Scientist: The target is an ester cyclase from Micrococcales, possibly just one domain of it: MAESPSKGVVREFYARYPDLGAAVELFADGFVLHGPGGSVSTADDFQQTESVLIAAVPDARITVEEQIAEGEKVATRWSWRGTFQNSWMGLEPTGADIAFTAVVIDRVVDGRIEERWVEADVFGLMSKLGAIPPMQG

The starting binder is a nanobody: QVQLVESGGGLVQSGDSLRLSCTASGRTDDLDTMGWYRQAPGKRRELVADIKRNGKANYADSVKGRFTISRDNTKDTVYLQMNSLKPEDTAVYYCNAFSRPLFKLYWGKGTQVTVSS

Predicted complex (target, then binder):
């Protein structure tokens, strides 16, 4: 089957990451991101927030594991990796490898990402950053 | 659902002092770290100082000894006392706050600080 054009738009977003200036150009003017706890973010909020994380983890990279598309929506499962090298929100860098995964649904209209829903392993990320105690086995 | 409003920016001369404040409103009971970042034209937004709810503060090397961050948890307000200002401190200063349960950073709209020679 021919690949959905919407898959192409979302794949391009992840190909541009972590160049956030370039990546957010794929967001529509009214872009909305839905995050944990019903939080809502604009494109600018996303860019500034991600830039703080990337500053702490300069080698951050995303691997797209799979994508599924139906209509305007694309679901992307990815893994994120990097090394905690610089302070983040007052937490000291540990040099630890950080890895976490997510499933993200994007609604794509006219070649732009209009809306994003993020389900990510936030607990794992926060634990590796030292924002919460690690789970004990 | 958190709004951050900065105040206290302005035009001052080298060597002057200025005090910024930022008040959080909305669902503020989950906020942990609050702080200040700044962005000069053509530069990336950089940390100036942040402070945890328990009062532990952290500063960028470039402002240590000159700037003091403080926090009033009863008013959900963070302050930045900026002493011995230099032209290099000219930037838009942005308040931010971190919600640990939501894993979300909130940003204010910024306040301009301009330090002339």
């Amino acid at each position: 089957m021919a690949e959905s054009p919407s898959k192409g738009v979302v794949r391009e977003f992840y190909a541009r990451y972590p160049d956030l200036g370039a990546a957010v150009e794929l967001f529509a003017d009214g872009f909305v991101l839905h995050g944990p706890g019903g939080s809502v973010s604009t494109a600018d909020d996303f860019q500034q927030t991600e830039s703080v994380l990337i500053a702490a983890v300069p080698d951050a990279r995303i691997t797209v594991e799979e994508q599924i598309a139906e209509g305007e929506k694309v679901a992307t499962r990815w893994s994120w990796r990097g090394t905690f090298q610089n302070s983040w929100m007052g937490l000291e860098p540990t040099g630890a490898d950080i890895a976490f995964t997510a499933v993200v649904i994007d609604r794509v209209v006219d070649g732009r990402i209009e809306e994003r829903w993020v389900e990510a392993d936030v607990f794992g990320l926060m634990s590796k950053l030292g924002a919460i105690p690690p789970m004990q086995g | 659902q958190v709004q951050l409003v900065e105040s206290g920016g302005g035009l001052v001369q080298s060597g002057d002092s200025l005090r910024l404040s930022c008040t959080a409103s909305g669902r503020t009971d989950d906020l942990d770290t609050m702080g200040w970042y700044r962005q000069a034209p053509g530069k990336r937004r950089e940390l100036v100082a942040d402070i945890k709810r328990n009062g532990k503060a952290n500063y960028a090397d470039s402002v240590k000894g000159r700037f003091t961050i403080s926090r009033d948890n009863t008013k959900d307000t963070v302050y930045l006392q900026m002493n011995s200002l230099k032209p290099e401190d000219t930037a838009v200063y942005y308040c931010n706050a971190f919600s640990r349960p939501l894993f979300k950073l909130y940003w204010g709209k910024g306040t301009q600080v301009t330090v002339s020679s």

How does it sit?

Colleague: The structures and outcomes here are all computed, so nothing said about binding rests on measurement. Numbering runs sequentially along each chain, without an antibody scheme.

The binder's CDR3 supplies most contacts. Its Phe98 rests on the target's Trp88 and Met89, Phe103 on Trp88, Val122, Leu125 and Met126, and Leu105 on Thr49, Val52 and Met89. The binder's Thr33 and Asp50 meet the target loop at Met89 and Gly90, while framework residues Tyr37, Arg45 and Trp107 lie along the target helix bearing Gln48 and Val52.

Scientist: Will Pro101Tyr, in CDR3, let the binder engage the target more strongly?

Colleague: Yes, more strongly, the prediction says. Neither residue holds a steady target contact, but the binder's Phe98 now reaches the target's Ala131, and Leu105 reaches Trp88. Removing proline's backbone constraint may let CDR3 settle differently. This becomes the running best.

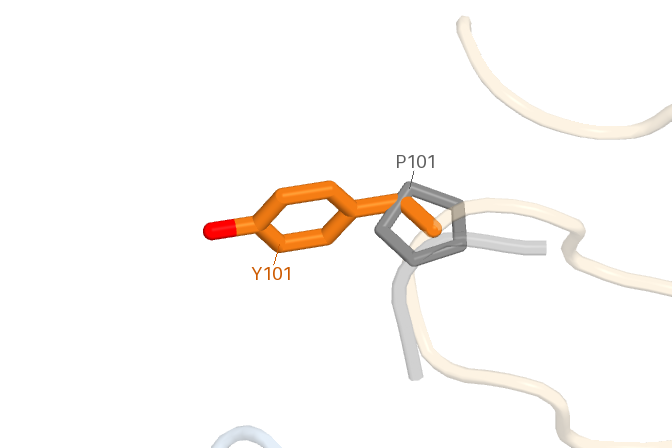
Pro101Tyr, with the old side chain gray and the new one orange; target residues, blue in these close-ups, are too distant to appear here. Dashes in these pictures mark polar contacts in a single prediction; the text goes by what most predictions agree on, which may be fewer bonds.

Scientist: If the running best acquires Lys52Arg in CDR2, which direction would binding move?

Colleague: Upward, most likely. Lysine lies against the target's Gly90, whereas arginine only grazes Gly90 and Leu91. Arginine offers more hydrogen-bond donors, but these contacts don't explain the gain. The swap is kept.

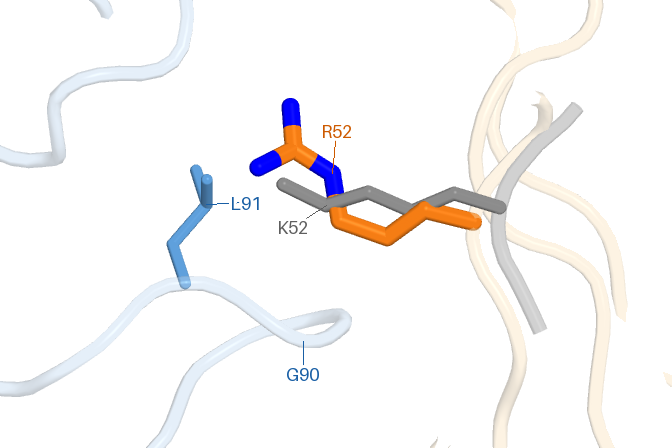
Lys52Arg beside the target's Gly90 and Leu91.

Scientist: Is Asn58Asp, also in CDR2, harmful or helpful?

Colleague: Neither, apparently, in the model. Asparagine has no lasting contact, and aspartate just brushes the target's Gly90. Elsewhere, the binder's Arg100 gains a hydrogen bond to the target backbone and Lys104 loses one. Asn58 stays.

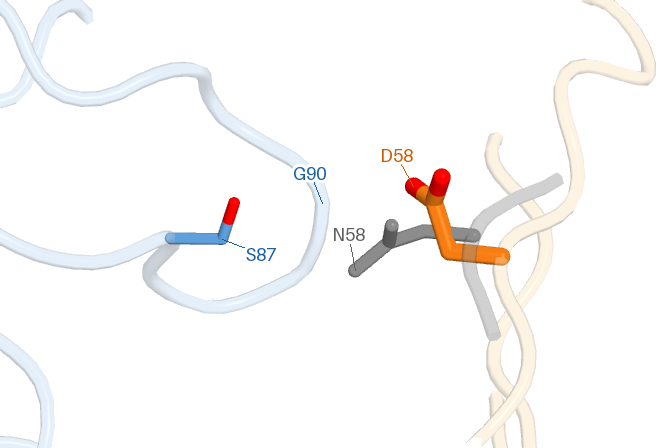
Asn58Asp with the target's Ser87 and Gly90.

Scientist: Will Asp50Ser in CDR2, with Asn96Tyr and Phe98Leu in CDR3, strengthen engagement?

Colleague: No, predicted binding is far weaker. Serine loses aspartate's hydrogen bond to the target's Gly90 backbone. Leucine keeps Trp88 but gives up phenylalanine's contacts with Met89 and Ala131. Tyr96 does press on Met89 and bond to its backbone, yet the pose shifts and the binder's Thr33 loses that same residue. No single swap can be blamed, and none is kept.

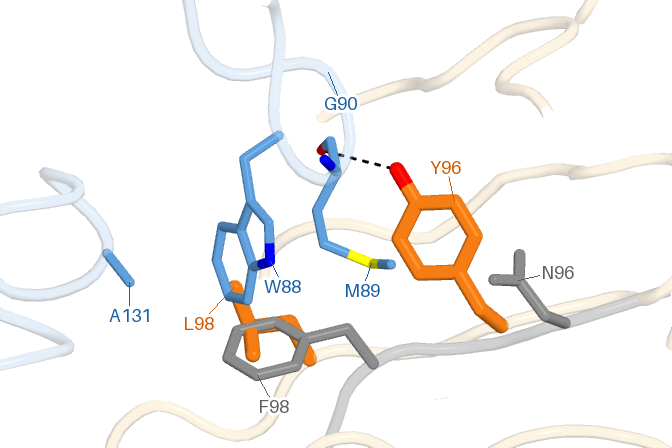
Phe98Leu and Asn96Tyr with the target's Trp88, Met89, Gly90 and Ala131.

Scientist: Suppose the running best takes Thr33Tyr in CDR1, Lys56Arg in CDR2 and Phe98Tyr. Which way would binding go?

Colleague: Steeply downward, most likely, and the model finds no reliable placement for the binder. Beforehand, Thr33 hydrogen-bonds to the target's Met89 backbone, Lys56 forms a salt bridge with Glu92, and Phe98 touches Trp88, Met89 and Ala131. All three replacements are larger, so crowding is plausible, but there are no trustworthy new contacts to check. The set is dropped.

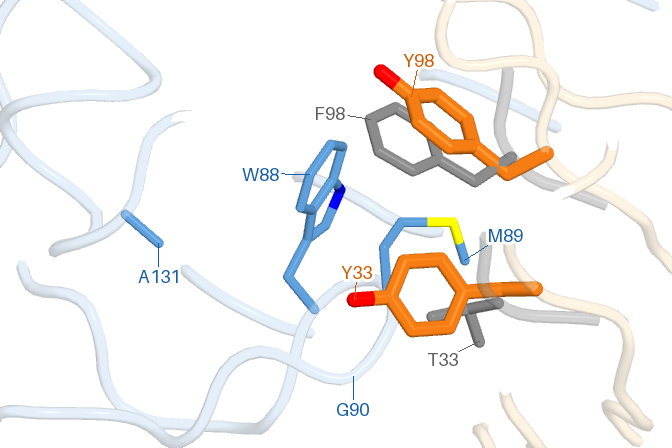
Phe98Tyr and Thr33Tyr with the target's Trp88, Met89, Gly90 and Ala131.

Scientist: Does Arg100Glu, in CDR3, hurt or help?

Colleague: It is predicted to hurt. Arginine skims the target's Met126 and Ala131, while glutamate settles against Met126. The binder's Trp107 loses its hydrogen bond to the target's Thr49, though CDR2 gains contacts, so the cause is unclear. Arg100 stays in this trial.

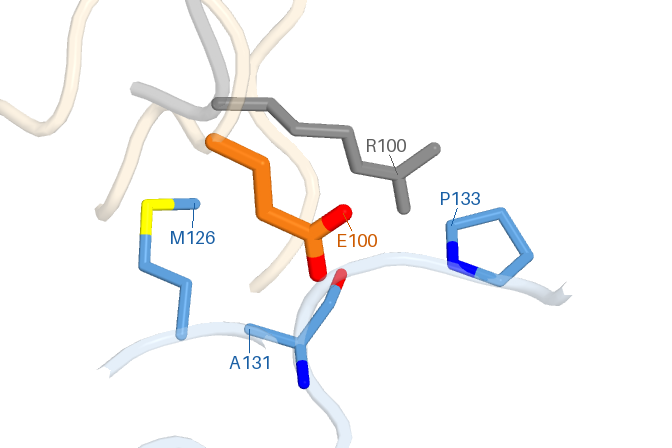
Arg100Glu near the target's Met126, Ala131 and Pro133.

Scientist: Will Thr33Val make the binder hold more strongly?

Colleague: No, less strongly, as computed. Valine has nearly threonine's shape and still touches the target's Met89, but it has no hydroxyl, and the hydrogen bond to that backbone disappears. That probably accounts for the decline. Threonine remains.

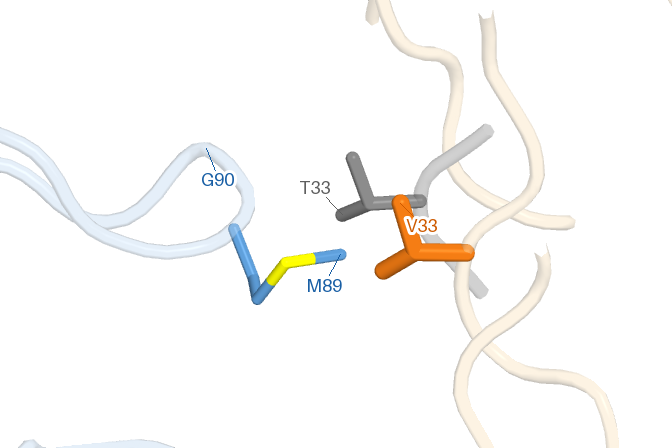
Thr33Val beside the target's Met89 and Gly90.

Scientist: If the running best gains Asn58Val, Arg100Glu and CDR3's Leu102Glu together, where would binding move?

Colleague: Upward, by the prediction. Val58 rests on the target's Gly90, where asparagine made no steady contact. Glu100 lies on Met126, and position 102 trades Gly37 for Ser39. The binder's Arg52 also gains a hydrogen bond to the Met89 backbone, while its Arg45 lets go of Gln48.

Arg100Glu alone scores worse, so the other swaps seem to offset it or change its effect, though their shares can't be separated. All three enter the running best.

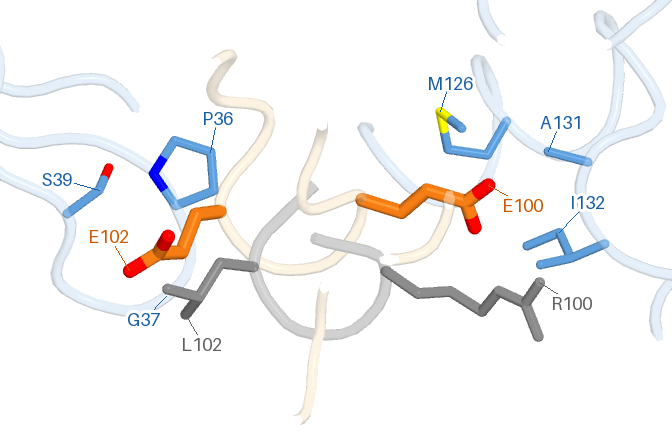
Arg100Glu and Leu102Glu with the target's Pro36, Gly37, Ser39, Met126, Ala131 and Ile132.

Scientist: Is Phe103Tyr, in CDR3, harmful or helpful?

Colleague: Apparently neither, for predicted binding. Phenylalanine sits among the target's Thr49, Leu53, Val122, Leu125 and Met126, a mostly greasy helical surface. Tyrosine loses Leu53 and Val122 but keeps the rest, and the binder's Glu102 backbone gains a hydrogen bond to Ser39. The extra hydroxyl seems tolerated without adding anything. Phe103 stays.

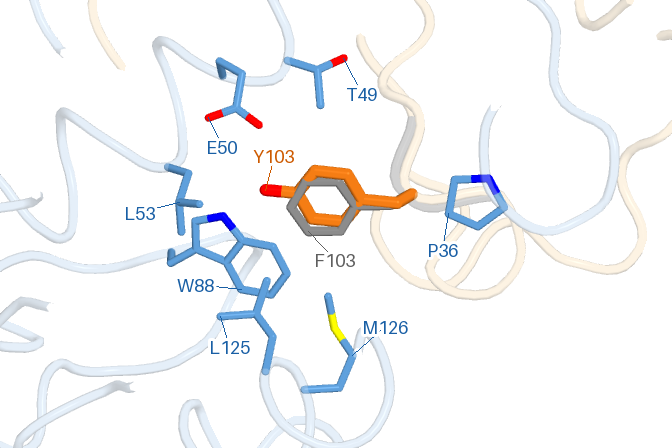
Phe103Tyr among the target's Pro36, Thr49, Glu50, Leu53, Trp88, Leu125 and Met126.

Scientist: Will Arg52Ser let the binder engage more strongly?

Colleague: No, far less strongly in the model. In the running best, arginine bridges two target loops, hydrogen-bonding to the backbones of Met89 and Ala131 while lying across Gly90 and Leu91. Serine maintains none of this, presumably because it is too short. Arginine is retained.

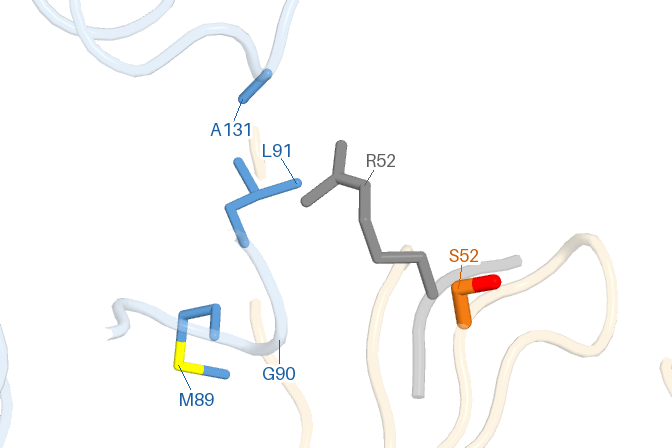
Arg52Ser with the target's Met89, Gly90, Leu91 and Ala131.

Scientist: Which direction would binding take with Thr33Val on the present running best?

Colleague: Downward, most likely, as before. Valine again touches the target's Met89 without bonding to its backbone. The binder's Asp50 also loses contact with Met89, and Arg52 with Gly90. Seeing the drop in both backgrounds strengthens the case for the hydroxyl, so Thr33 stays.

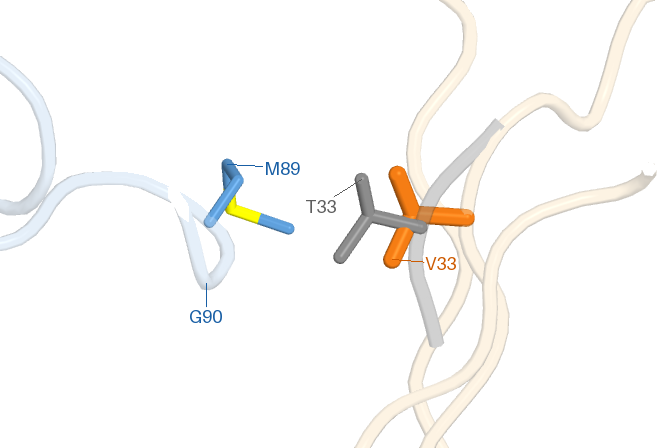
Thr33Val next to the target's Met89 and Gly90.

Scientist: And is Thr33Leu harmful or helpful?

Colleague: Very harmful, the prediction suggests. Leucine meets the target's Met89 but, like valine, lacks the hydrogen bond. Asp50 and Arg52 lose the same contacts as with valine, and Arg52 also loses its bond to the Met89 backbone. The extra bulk may disturb these neighbors. The swap is discarded.

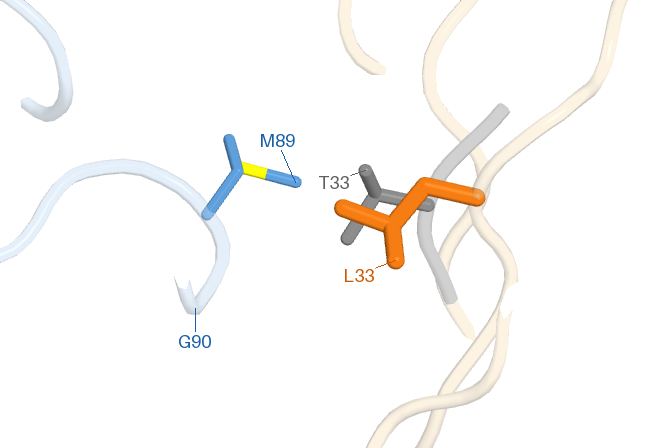
Thr33Leu against the target's Met89 and Gly90.

Scientist: Will Asn96Asp give a stronger hold?

Colleague: No, predicted binding is about as strong. Both side chains only skirt the target's Met89, which may be why the charge matters little. The binder's Asp50 loses its hydrogen bond to Gly90, while the Glu102 backbone gains one to Ser39. The running best is unchanged.

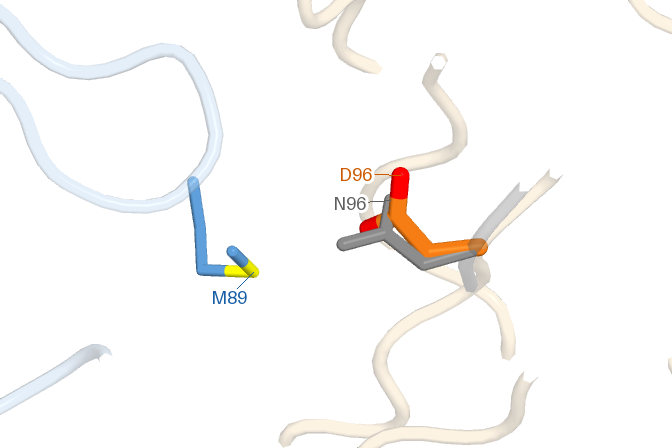
Asn96Asp near the target's Met89.

Scientist: If the running best acquires Val58Thr, which way would binding move?

Colleague: Downward, as modelled. Valine sits against the target's Gly90, and threonine hardly reaches it. Glycine has no side chain, leaving a flat patch that a methyl group may cover better than an unpartnered hydroxyl. Val58 stays.

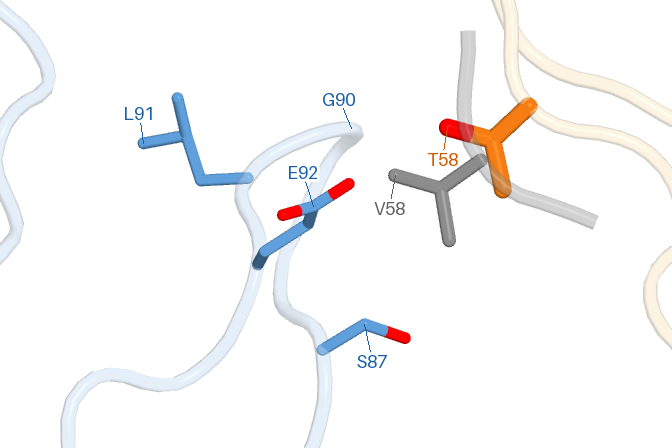
Val58Thr with the target's Ser87, Gly90, Leu91 and Glu92.

Scientist: Are Arg27Met and Thr33Ile in CDR1, with Lys104Tyr in CDR3, harmful or helpful?

Colleague: Very harmful, according to the prediction. Methionine loses arginine's faint touch on the target's Gly37, and isoleucine loses threonine's bond to the Met89 backbone. Tyr104 meets Ser39 and hydrogen-bonds to Ser41, but forfeits lysine's salt bridge with Asp45 and its bond to the Val40 backbone. The binder's Arg52 also loses both its backbone partners. The result fits the other swaps at position 33, but blame can't be apportioned. None is kept.

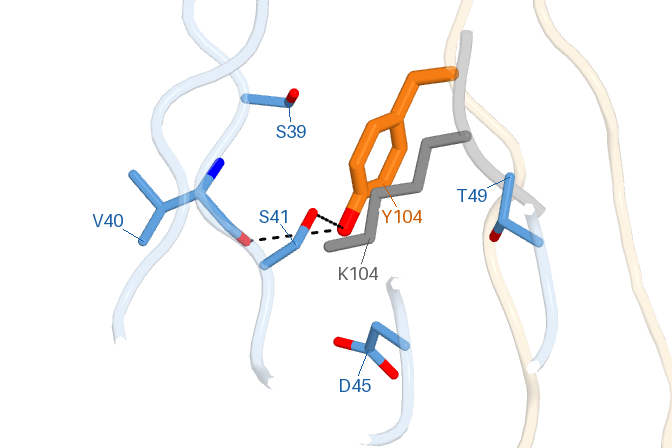
Lys104Tyr with the target's Ser39, Val40, Ser41, Asp45 and Thr49.

Scientist: Which design is best overall?

Colleague: The one carrying Lys52Arg, Asn58Val, Arg100Glu, Pro101Tyr and Leu102Glu. It is predicted to bind far better than the start, with a confidently modelled interface. Its sequence is: QVQLVESGGGLVQSGDSLRLSCTASGRTDDLDTMGWYRQAPGKRRELVADIRRNGKAVYADSVKGRFTISRDNTKDTVYLQMNSLKPEDTAVYYCNAFSEYEFKLYWGKGTQVTVSS

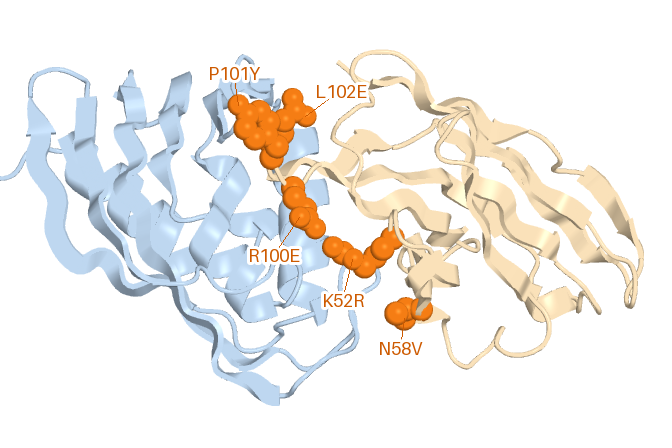
The whole final complex, with the target pale blue, the binder pale orange and the side chains that differ from the start as orange spheres.

Scientist: So what does this target want from a binder?

Colleague: The predictions favor a close fit and hydrogen bonds to the exposed backbone around the target's Met89 and Gly90. The clearest preferences on the binder are a small hydroxyl-bearing threonine at 33, a long arginine at 52 that also reaches the target's Ala131, and a compact nonpolar valine at 58.

In CDR3, they favor tyrosine over proline at 101 and accept either phenylalanine or tyrosine at 103, against the target's Leu125 and Met126. Asp50, Phe98 and Lys104 make substantial contacts, but change only in groups, so their individual worth is uncertain. Leu105 and Trp107 cover the target helix around Gln48 and Thr49, and go untested. Glutamates at 100 and 102 are favored only together with Val58.

The predictions argue against nonpolar or bulky replacements at 33, serine at 52, threonine at 58, and glutamate at 100 on its own.